The surface that the binder covered was made mostly of loops, along with a short N-terminal helix, on a pentapeptide repeat-containing protein from Cyanophyceae. The binder was a 78-residue helical minibinder.

Target sequence: MKTQDLKHHYNQEDHNCKQINLSQVDLVWSNLSEVNLSKANLQQAQLSSAILKKANLQQANLQGANLRAADLRETNLSGANLRGADLGQADLINTNLSGADLTGANFSEAVFSQVNLRNAQLKQANLQGINLKQADLSGADLTDANLTGTNLEQANLVGAKLP

Starting binder: MDRRTETIASIAYRLLMDPSLSLEEQVERLVEELREEGVSEADIAIVVEMLEGHRKHGNFDVTLEDIYRQLYRARRRR

Computed backbone of the complex, before any changes:
């Protein structure tokens, strides 16, 4: 799939906004920087090693997506469905995940800095050994999450549910 | 920056951005140049996979930094 076609999707005015359906699409190694895929259906999409810097994925469906080693710096994932997504080794510096559903998501070896996880659903998420220093986890639900070895220094945990 | 990953990324970027080369020519030259640099066959396979991915998706607006970071993370997956 040519990424320029995706980057032009949101240049049109469309009052009947519909989810773009990219379920199970192969976007491995793609350059999707600054793309607007808000509300897109990316269920089970293959996005490993994709470049998603500054992309808008607000409220996108990424359930079960493979995002291993993706570059998600400065990406807006607020309100996205990331249930069971694999974000291992992803770069999440300055990523907005507020209100995202990250139930059962895998973050092994992911890089976090200044990440916004306010009100995120992190039930059963694998956060083992990651650095969440200074992350905003206020209101987040970490029930049954694996926090073994996780660095929470200076994180905002006001109102969070801990394991 | 990892100097070995920088060298690999520079070679891959130059070949990817050369409009005179077919995919097959890019891959052939990439493999040849990386072997001359002493790059392992495992790493060469990763870089070929990345270059093929960029061609498949038409990613000719990537920067050298983008390629460097993709390779840095991908080499760490092994």
């Amino acid at each position: 799939m040519k990424t320029q076609d995706l980057k032009h999707h949101y240049n049109q005015e469309d009052h009947n906004c519909k989810q773009i359906n990219l379920s199970q699409v192969d976007l491995v190694w793609s350059n999707l920087s600054e793309v607007n895929l808000s509300k897109a259906n990316l269920q089970q999409a293959q996005l490993s090693s994709a470049i998603l810097k500054k992309a808008n994925l607000q409220q996108a469906n990424l359930q079960g997506a493979n995002l291993r080693a993706a570059d998600l710096r400065e990406t807006n994932l607020s309100g996205a469905n990331l249930r069971g997504a694999d974000l291992g080794q992803a770069d999440l510096i300055n990523t907005n995940l507020s209100g995202a559903d990250l139930t059962g998501a895998n973050f092994s070896e992911a890089v976090f800095s200044q990440v916004n996880l306010r009100n995120a659903q992190l039930k059963q998420a694998n956060l083992q050994g990651i650095n969440l220093k200074q992350a905003d986890l206020s209101g987040a639900d970490l029930t049954d999450a694996n926090l073994t070895g996780t660095n929470l220094e200076q994180a905002n945990l006001v109102g969070a549910k801990l394991p | 920056m990892d100097r070995r990953t920088e060298t690999i990324a520079s070679i891959a970027y130059r070949l990817l951005m050369d409009p005179s080369l077919s995919l097959e020519e890019q891959v052939e030259r990439l493999v040849e140049e990386l072997r001359e640099e002493g790059v392992s066959e495992a790493d060469i396979a990763i870089v070929v996979e990345m270059l093929e991915g960029h061609r498949k998706h038409g990613n000719f607006d990537v920067t050298l930094e983008d390629i460097y970071r993709q390779l840095y993370r991908a080499r760490r997956r092994r």

The binder's third helix lay against target W29 and reached the target's N-terminus. A loop then passed target N31, and the fourth helix ran over target I51 toward D91. The starting design served as the running best until another surpassed it. All structures and outcomes here were computed, and none was confirmed by experiment.

The first design was V62A/E65R/R73Y. Binder V62 had rested on target N31, E65 had grazed target R73, and the binder's own R73 had touched target A69 and paired with D91. Binding was expected to fall sharply relative to the running best. No reliable pose emerged, so losing the salt bridge was only one possible cause.

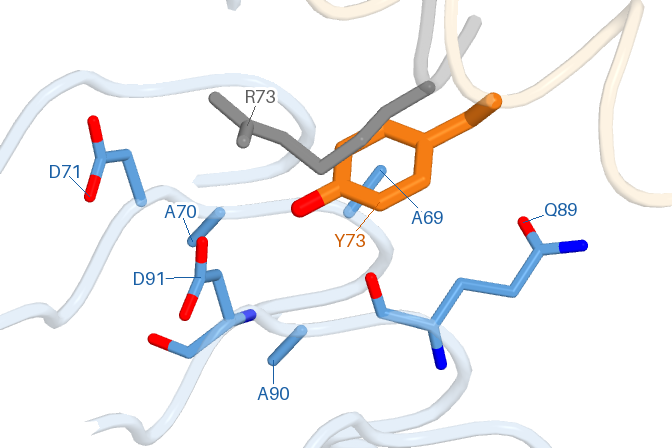
R73Y laid onto the earlier pose near target A69, D71 and D91, with the old side chain gray, the new one orange and target residues blue. In every panel, a dashed line is a polar contact in that particular model; the text follows the consensus of the predictions, so the two can differ.

Q70S shortened a fourth-helix glutamine that had hydrogen bonded to the backbone of target W29 and S49 and packed against W29 and I51. The binder's predicted hold loosened. Serine kept only the W29 packing, presumably being too short to bridge the two target loops. Binder H54 gained a bond to the W29 backbone, while E49 lost its packing on that residue.

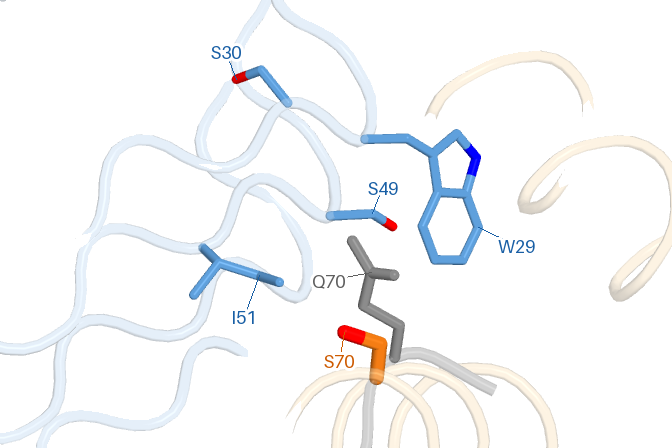
Q70S with target W29, S49 and I51.

In E49Q/H57R/D66T, binder E49 had lain against target W29, H57 had nestled among target T3, L27 and S30 with bonds to the M1, T3 and V28 backbone, and D66 had touched target I51 and paired with K53. The modelled interface was far worse than that of the running best. With no dependable pose, the three replacements could not be told apart.

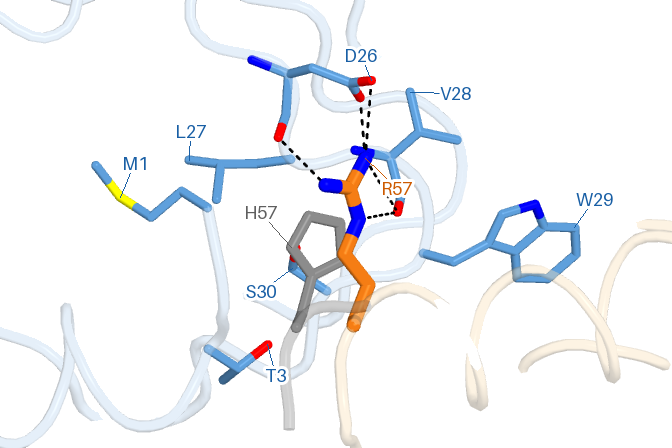
H57R with target M1, T3, L27, V28 and S30.

R69W replaced a fourth-helix arginine that had formed a salt bridge with target D91 but also pressed against target R73, a like charge. Predicted binding increased, and this design became the running best. Tryptophan only brushed target R73, so the gain probably came less from new packing than from relief of repulsion, which seemed to outweigh the lost salt bridge.

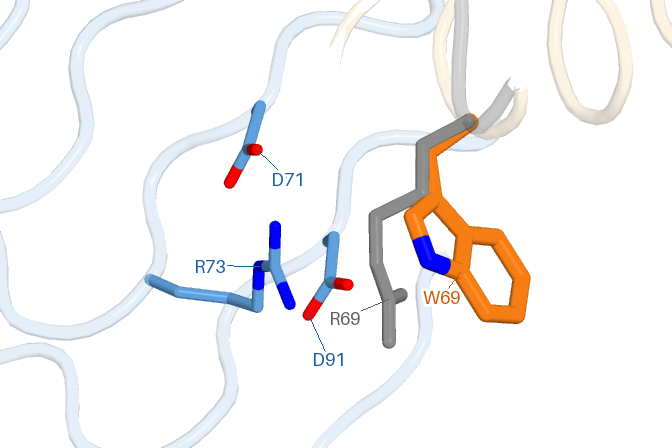
R69W with target D71, R73 and D91.

With W69 carried forward, I46S/E49Q/V62T changed two neighbors of target W29, the closely packed binder I46 and the now marginal E49, along with V62 on target N31. The computed hold loosened greatly. The binder had no trustworthy placement; swapping two hydrophobic side chains for polar ones may have contributed.

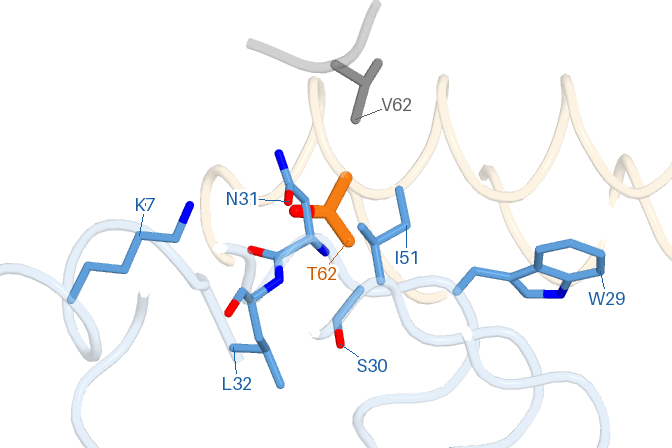
V62T laid onto the earlier pose near target S30 and N31.

I46V trimmed one carbon from the third-helix isoleucine that packed on target W29. The interface was predicted to be worse than that of the running best. Valine still touched the tryptophan, so the contacts offered no clear explanation, though a smaller side chain might have covered the ring less fully.

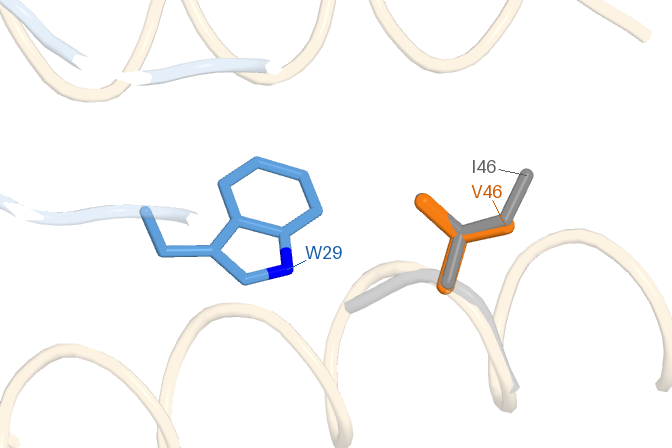
I46V with target W29.

G53F/D66L/R76K altered a binder glycine that skimmed target V28 and W29, the aspartate that met target I51 and K53, and an arginine with a backbone hydrogen bond to target Q89. Binding was expected to drop steeply, and no convincing pose was found. Crowding by the phenylalanine and loss of the charge pair were both plausible causes.

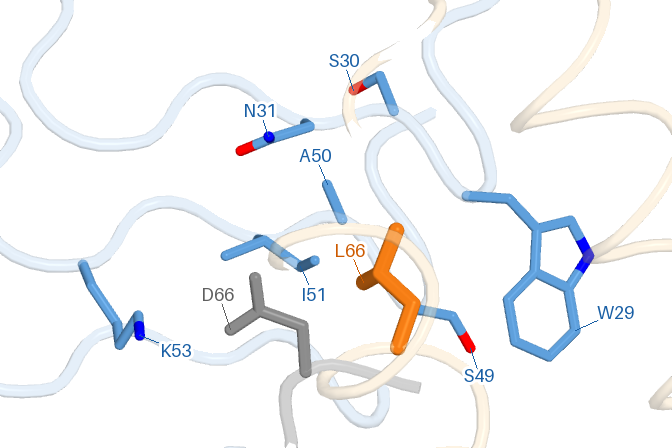
D66L laid onto the earlier pose near target I51 and K53.

H57S took up the third-helix histidine alone, with its bonds to target M1, T3 and V28 and its packing on T3, L27 and S30. The modelled grip slackened greatly. Serine retained just the main-chain bond to T3 and contact with S30, and binder R55 and K56 both lost their backbone bonds to target K2. The imidazole had apparently filled this niche and helped hold the neighboring residues against the target's N-terminus.

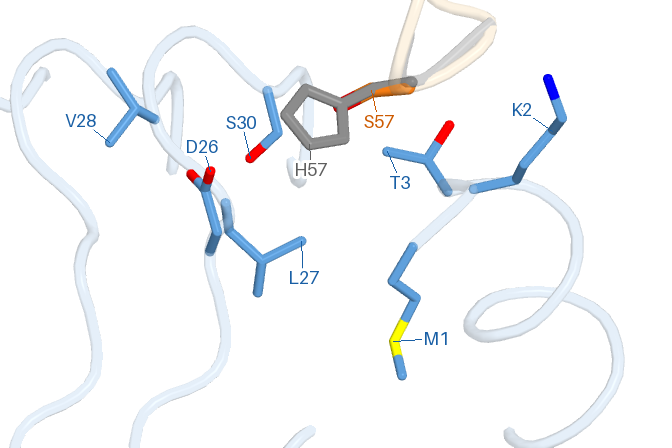
H57S with target M1, K2, T3, L27, V28 and S30.

In E49L/N59Q/R76I, binder E49 had lightly touched target W29 and R76 had bonded to target Q89. In the loop, N59 had bonded to target T3 and the W29 and N31 backbone while packing on S30 and N31. The predicted interface was much poorer than that of the running best. A longer side chain might have upset the loop's short-range bonds, but without a reliable pose this remained conjecture.

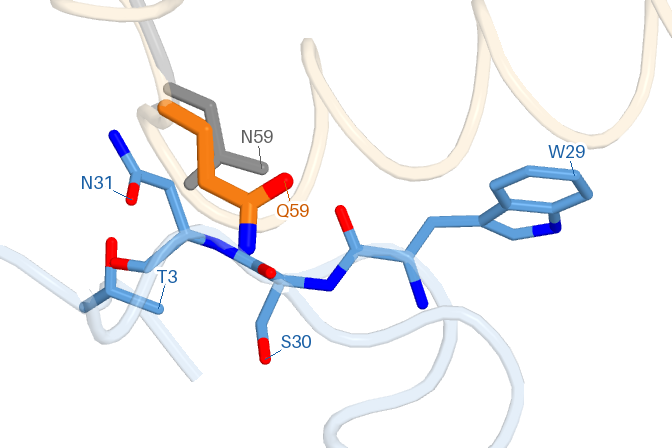
N59Q laid onto the earlier pose near target T3, W29, S30 and N31.

G53Q/R55Y/H57Y changed three third-helix residues: the glycine beside target V28 and W29, the arginine whose backbone bonded to target K2, and the histidine in the niche by target T3. Computed binding decreased greatly. Binder Q53 packed on W29, Y55 scarcely reached K2, and Y57 kept the niche packing and bonded to the D26 and V28 backbone, but not to M1. Although binder D61 gained a bond to target Q4, N59 lost its S30 packing and its bonds to the W29 and N31 backbone. The added bulk may have displaced the loop.

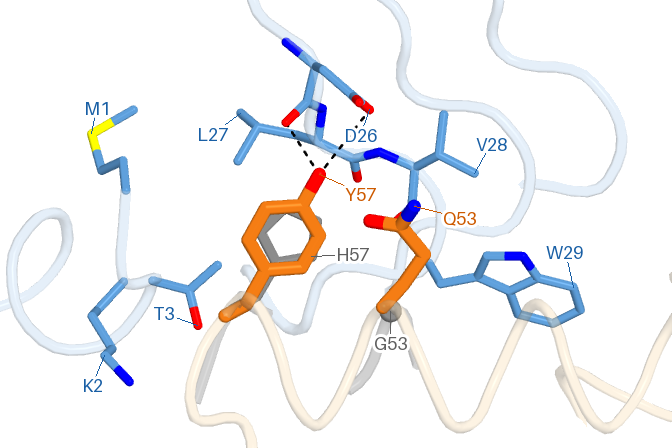
H57Y and G53Q with target T3, D26, L27, V28 and W29.

M50L exchanged another third-helix side chain that packed on target W29. The predicted hold weakened drastically. Leucine still met the tryptophan, so the contacts did not account for the loss. Perhaps flexible, unbranched methionine fitted against the ring in a way that leucine could not.

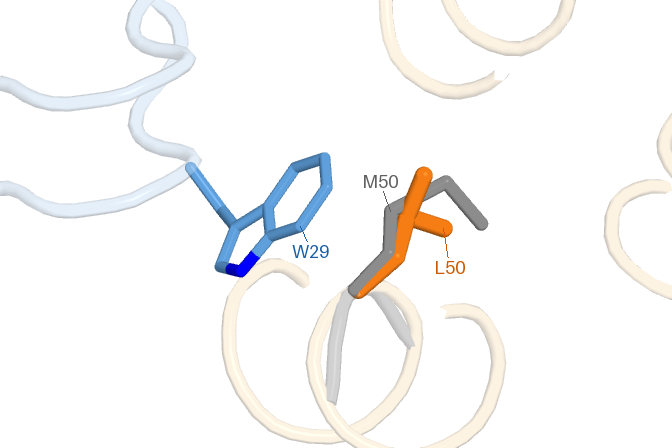
M50L with target W29.

I46M/R55G/R77N replaced the isoleucine on target W29, the arginine bonded through its backbone to target K2, and a fourth-helix arginine bonded to target S49. The modelled interface was worse than that of the running best. Binder M46 and G55 preserved the old contacts, while N77 turned to target R68 and Q89, bonding to both. An altered fit at W29 or the flexibility of glycine in a helix could have been responsible.

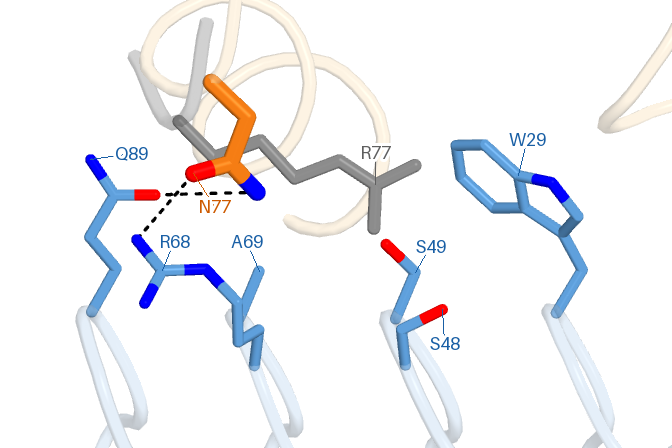
R77N with target S49, R68 and Q89.

E49N shortened and neutralized the glutamate at the edge of target W29. Binding was expected to decrease relative to the running best. Asparagine gained a hydrogen bond to W29, so the contacts left the result unexplained, although asparagine generally suits a helix less well than glutamate does.

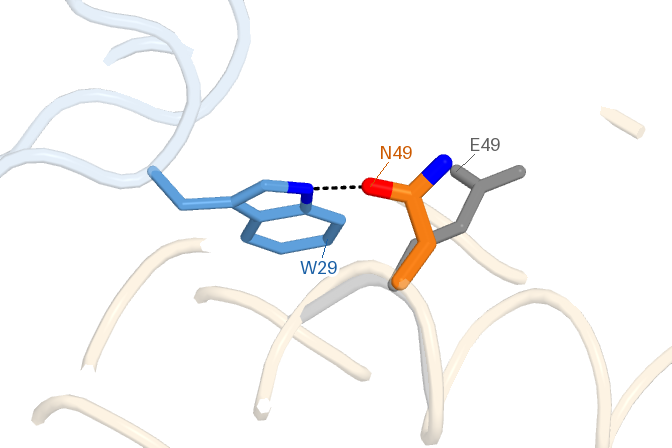
E49N with target W29.

R73H replaced the binder arginine that by now lay across target A69, D71 and D91, with salt bridges to both aspartates. The computed hold loosened. Histidine kept contact with A69 and hydrogen bonded to D91, and binder R76 gained a bond to the target E109 backbone, but both salt bridges were gone. This acidic patch seemed to prefer a long, positively charged side chain.

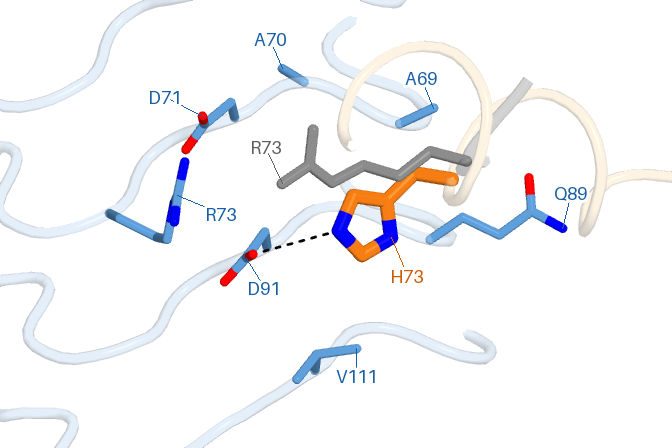
R73H with target A69, D71 and D91.

F60V changed a loop phenylalanine that had made no consistent contact with the target. The predicted interface was better, and this design became the running best. Valine made a backbone hydrogen bond to target N31, while binder R55 lost its bond to target K2, H57 lost one of its bonds to T3, and D61 lost its salt bridge with K7. That exchange hardly explained the gain; the smaller residue may have let the loop settle differently.

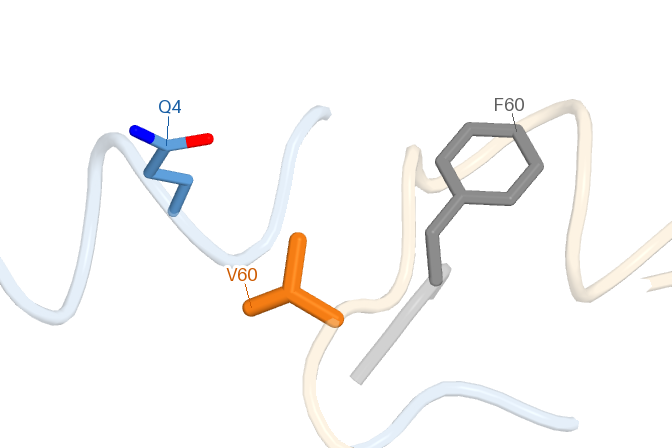
F60V with target Q4.

E6L/N59D/R77A was built on W69 and V60. Binder E6 had sat in the first helix without a steady target contact, N59 had engaged target W29, S30 and N31, and R77 had packed on target Q89 close to the like charge of R68. Binding was expected to increase, making this the running best. Binder L6 stayed clear of the target, D59 bonded to target T3 and the N31 backbone, and A77 made a backbone bond to Q89. Binder H54 also gained a bond to the target W29 backbone, while V60 and V62 lost their contacts with N31. Removing repulsion at position 77 may have helped, but no replacement was tested alone.

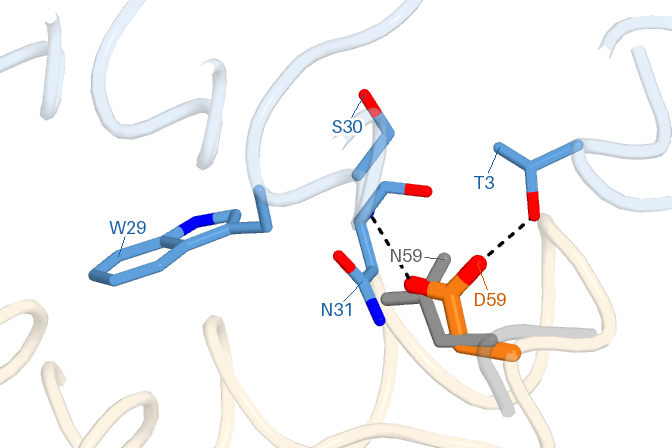
N59D with target T3, W29, S30 and N31.

That design was the best overall, combining E6L/N59D/F60V/R69W/R77A. It was predicted to bind far better than the starting design, with a confidently modelled interface.

Final binder: MDRRTLTIASIAYRLLMDPSLSLEEQVERLVEELREEGVSEADIAIVVEMLEGHRKHGDVDVTLEDIYWQLYRARRAR

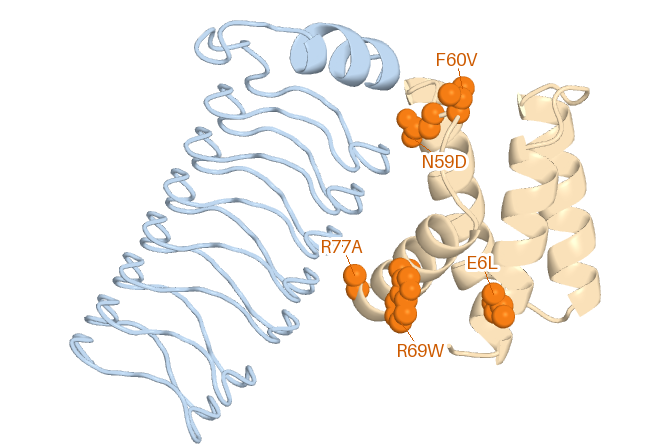
The final complex, with the target pale blue, the binder pale orange and side chains that differ from the start as orange spheres.

Taken together, the predictions favored a close hydrophobic fit around target W29, supplied by binder I46 and M50, where even conservative replacements were costly. They favored histidine at binder position 57, packing and bonding beside the target's N-terminus, and glutamine at 70, long enough to reach the backbone of both target W29 and S49. Glutamate was preferred to asparagine at 49. In the binder's loop, valine did better than phenylalanine at 60, and aspartate at 59 was compatible with the best design.

Around these anchors, the predictions favored matched charges, most clearly binder R73 against target D71 and D91. The best design also paired binder K56, D61 and D66 with target D26, K7 and K53, respectively, though those pairs were never tested singly. The features to avoid were a positive charge facing target R73, and possibly R68, shortened side chains at the anchors, and perhaps added bulk at binder position 53.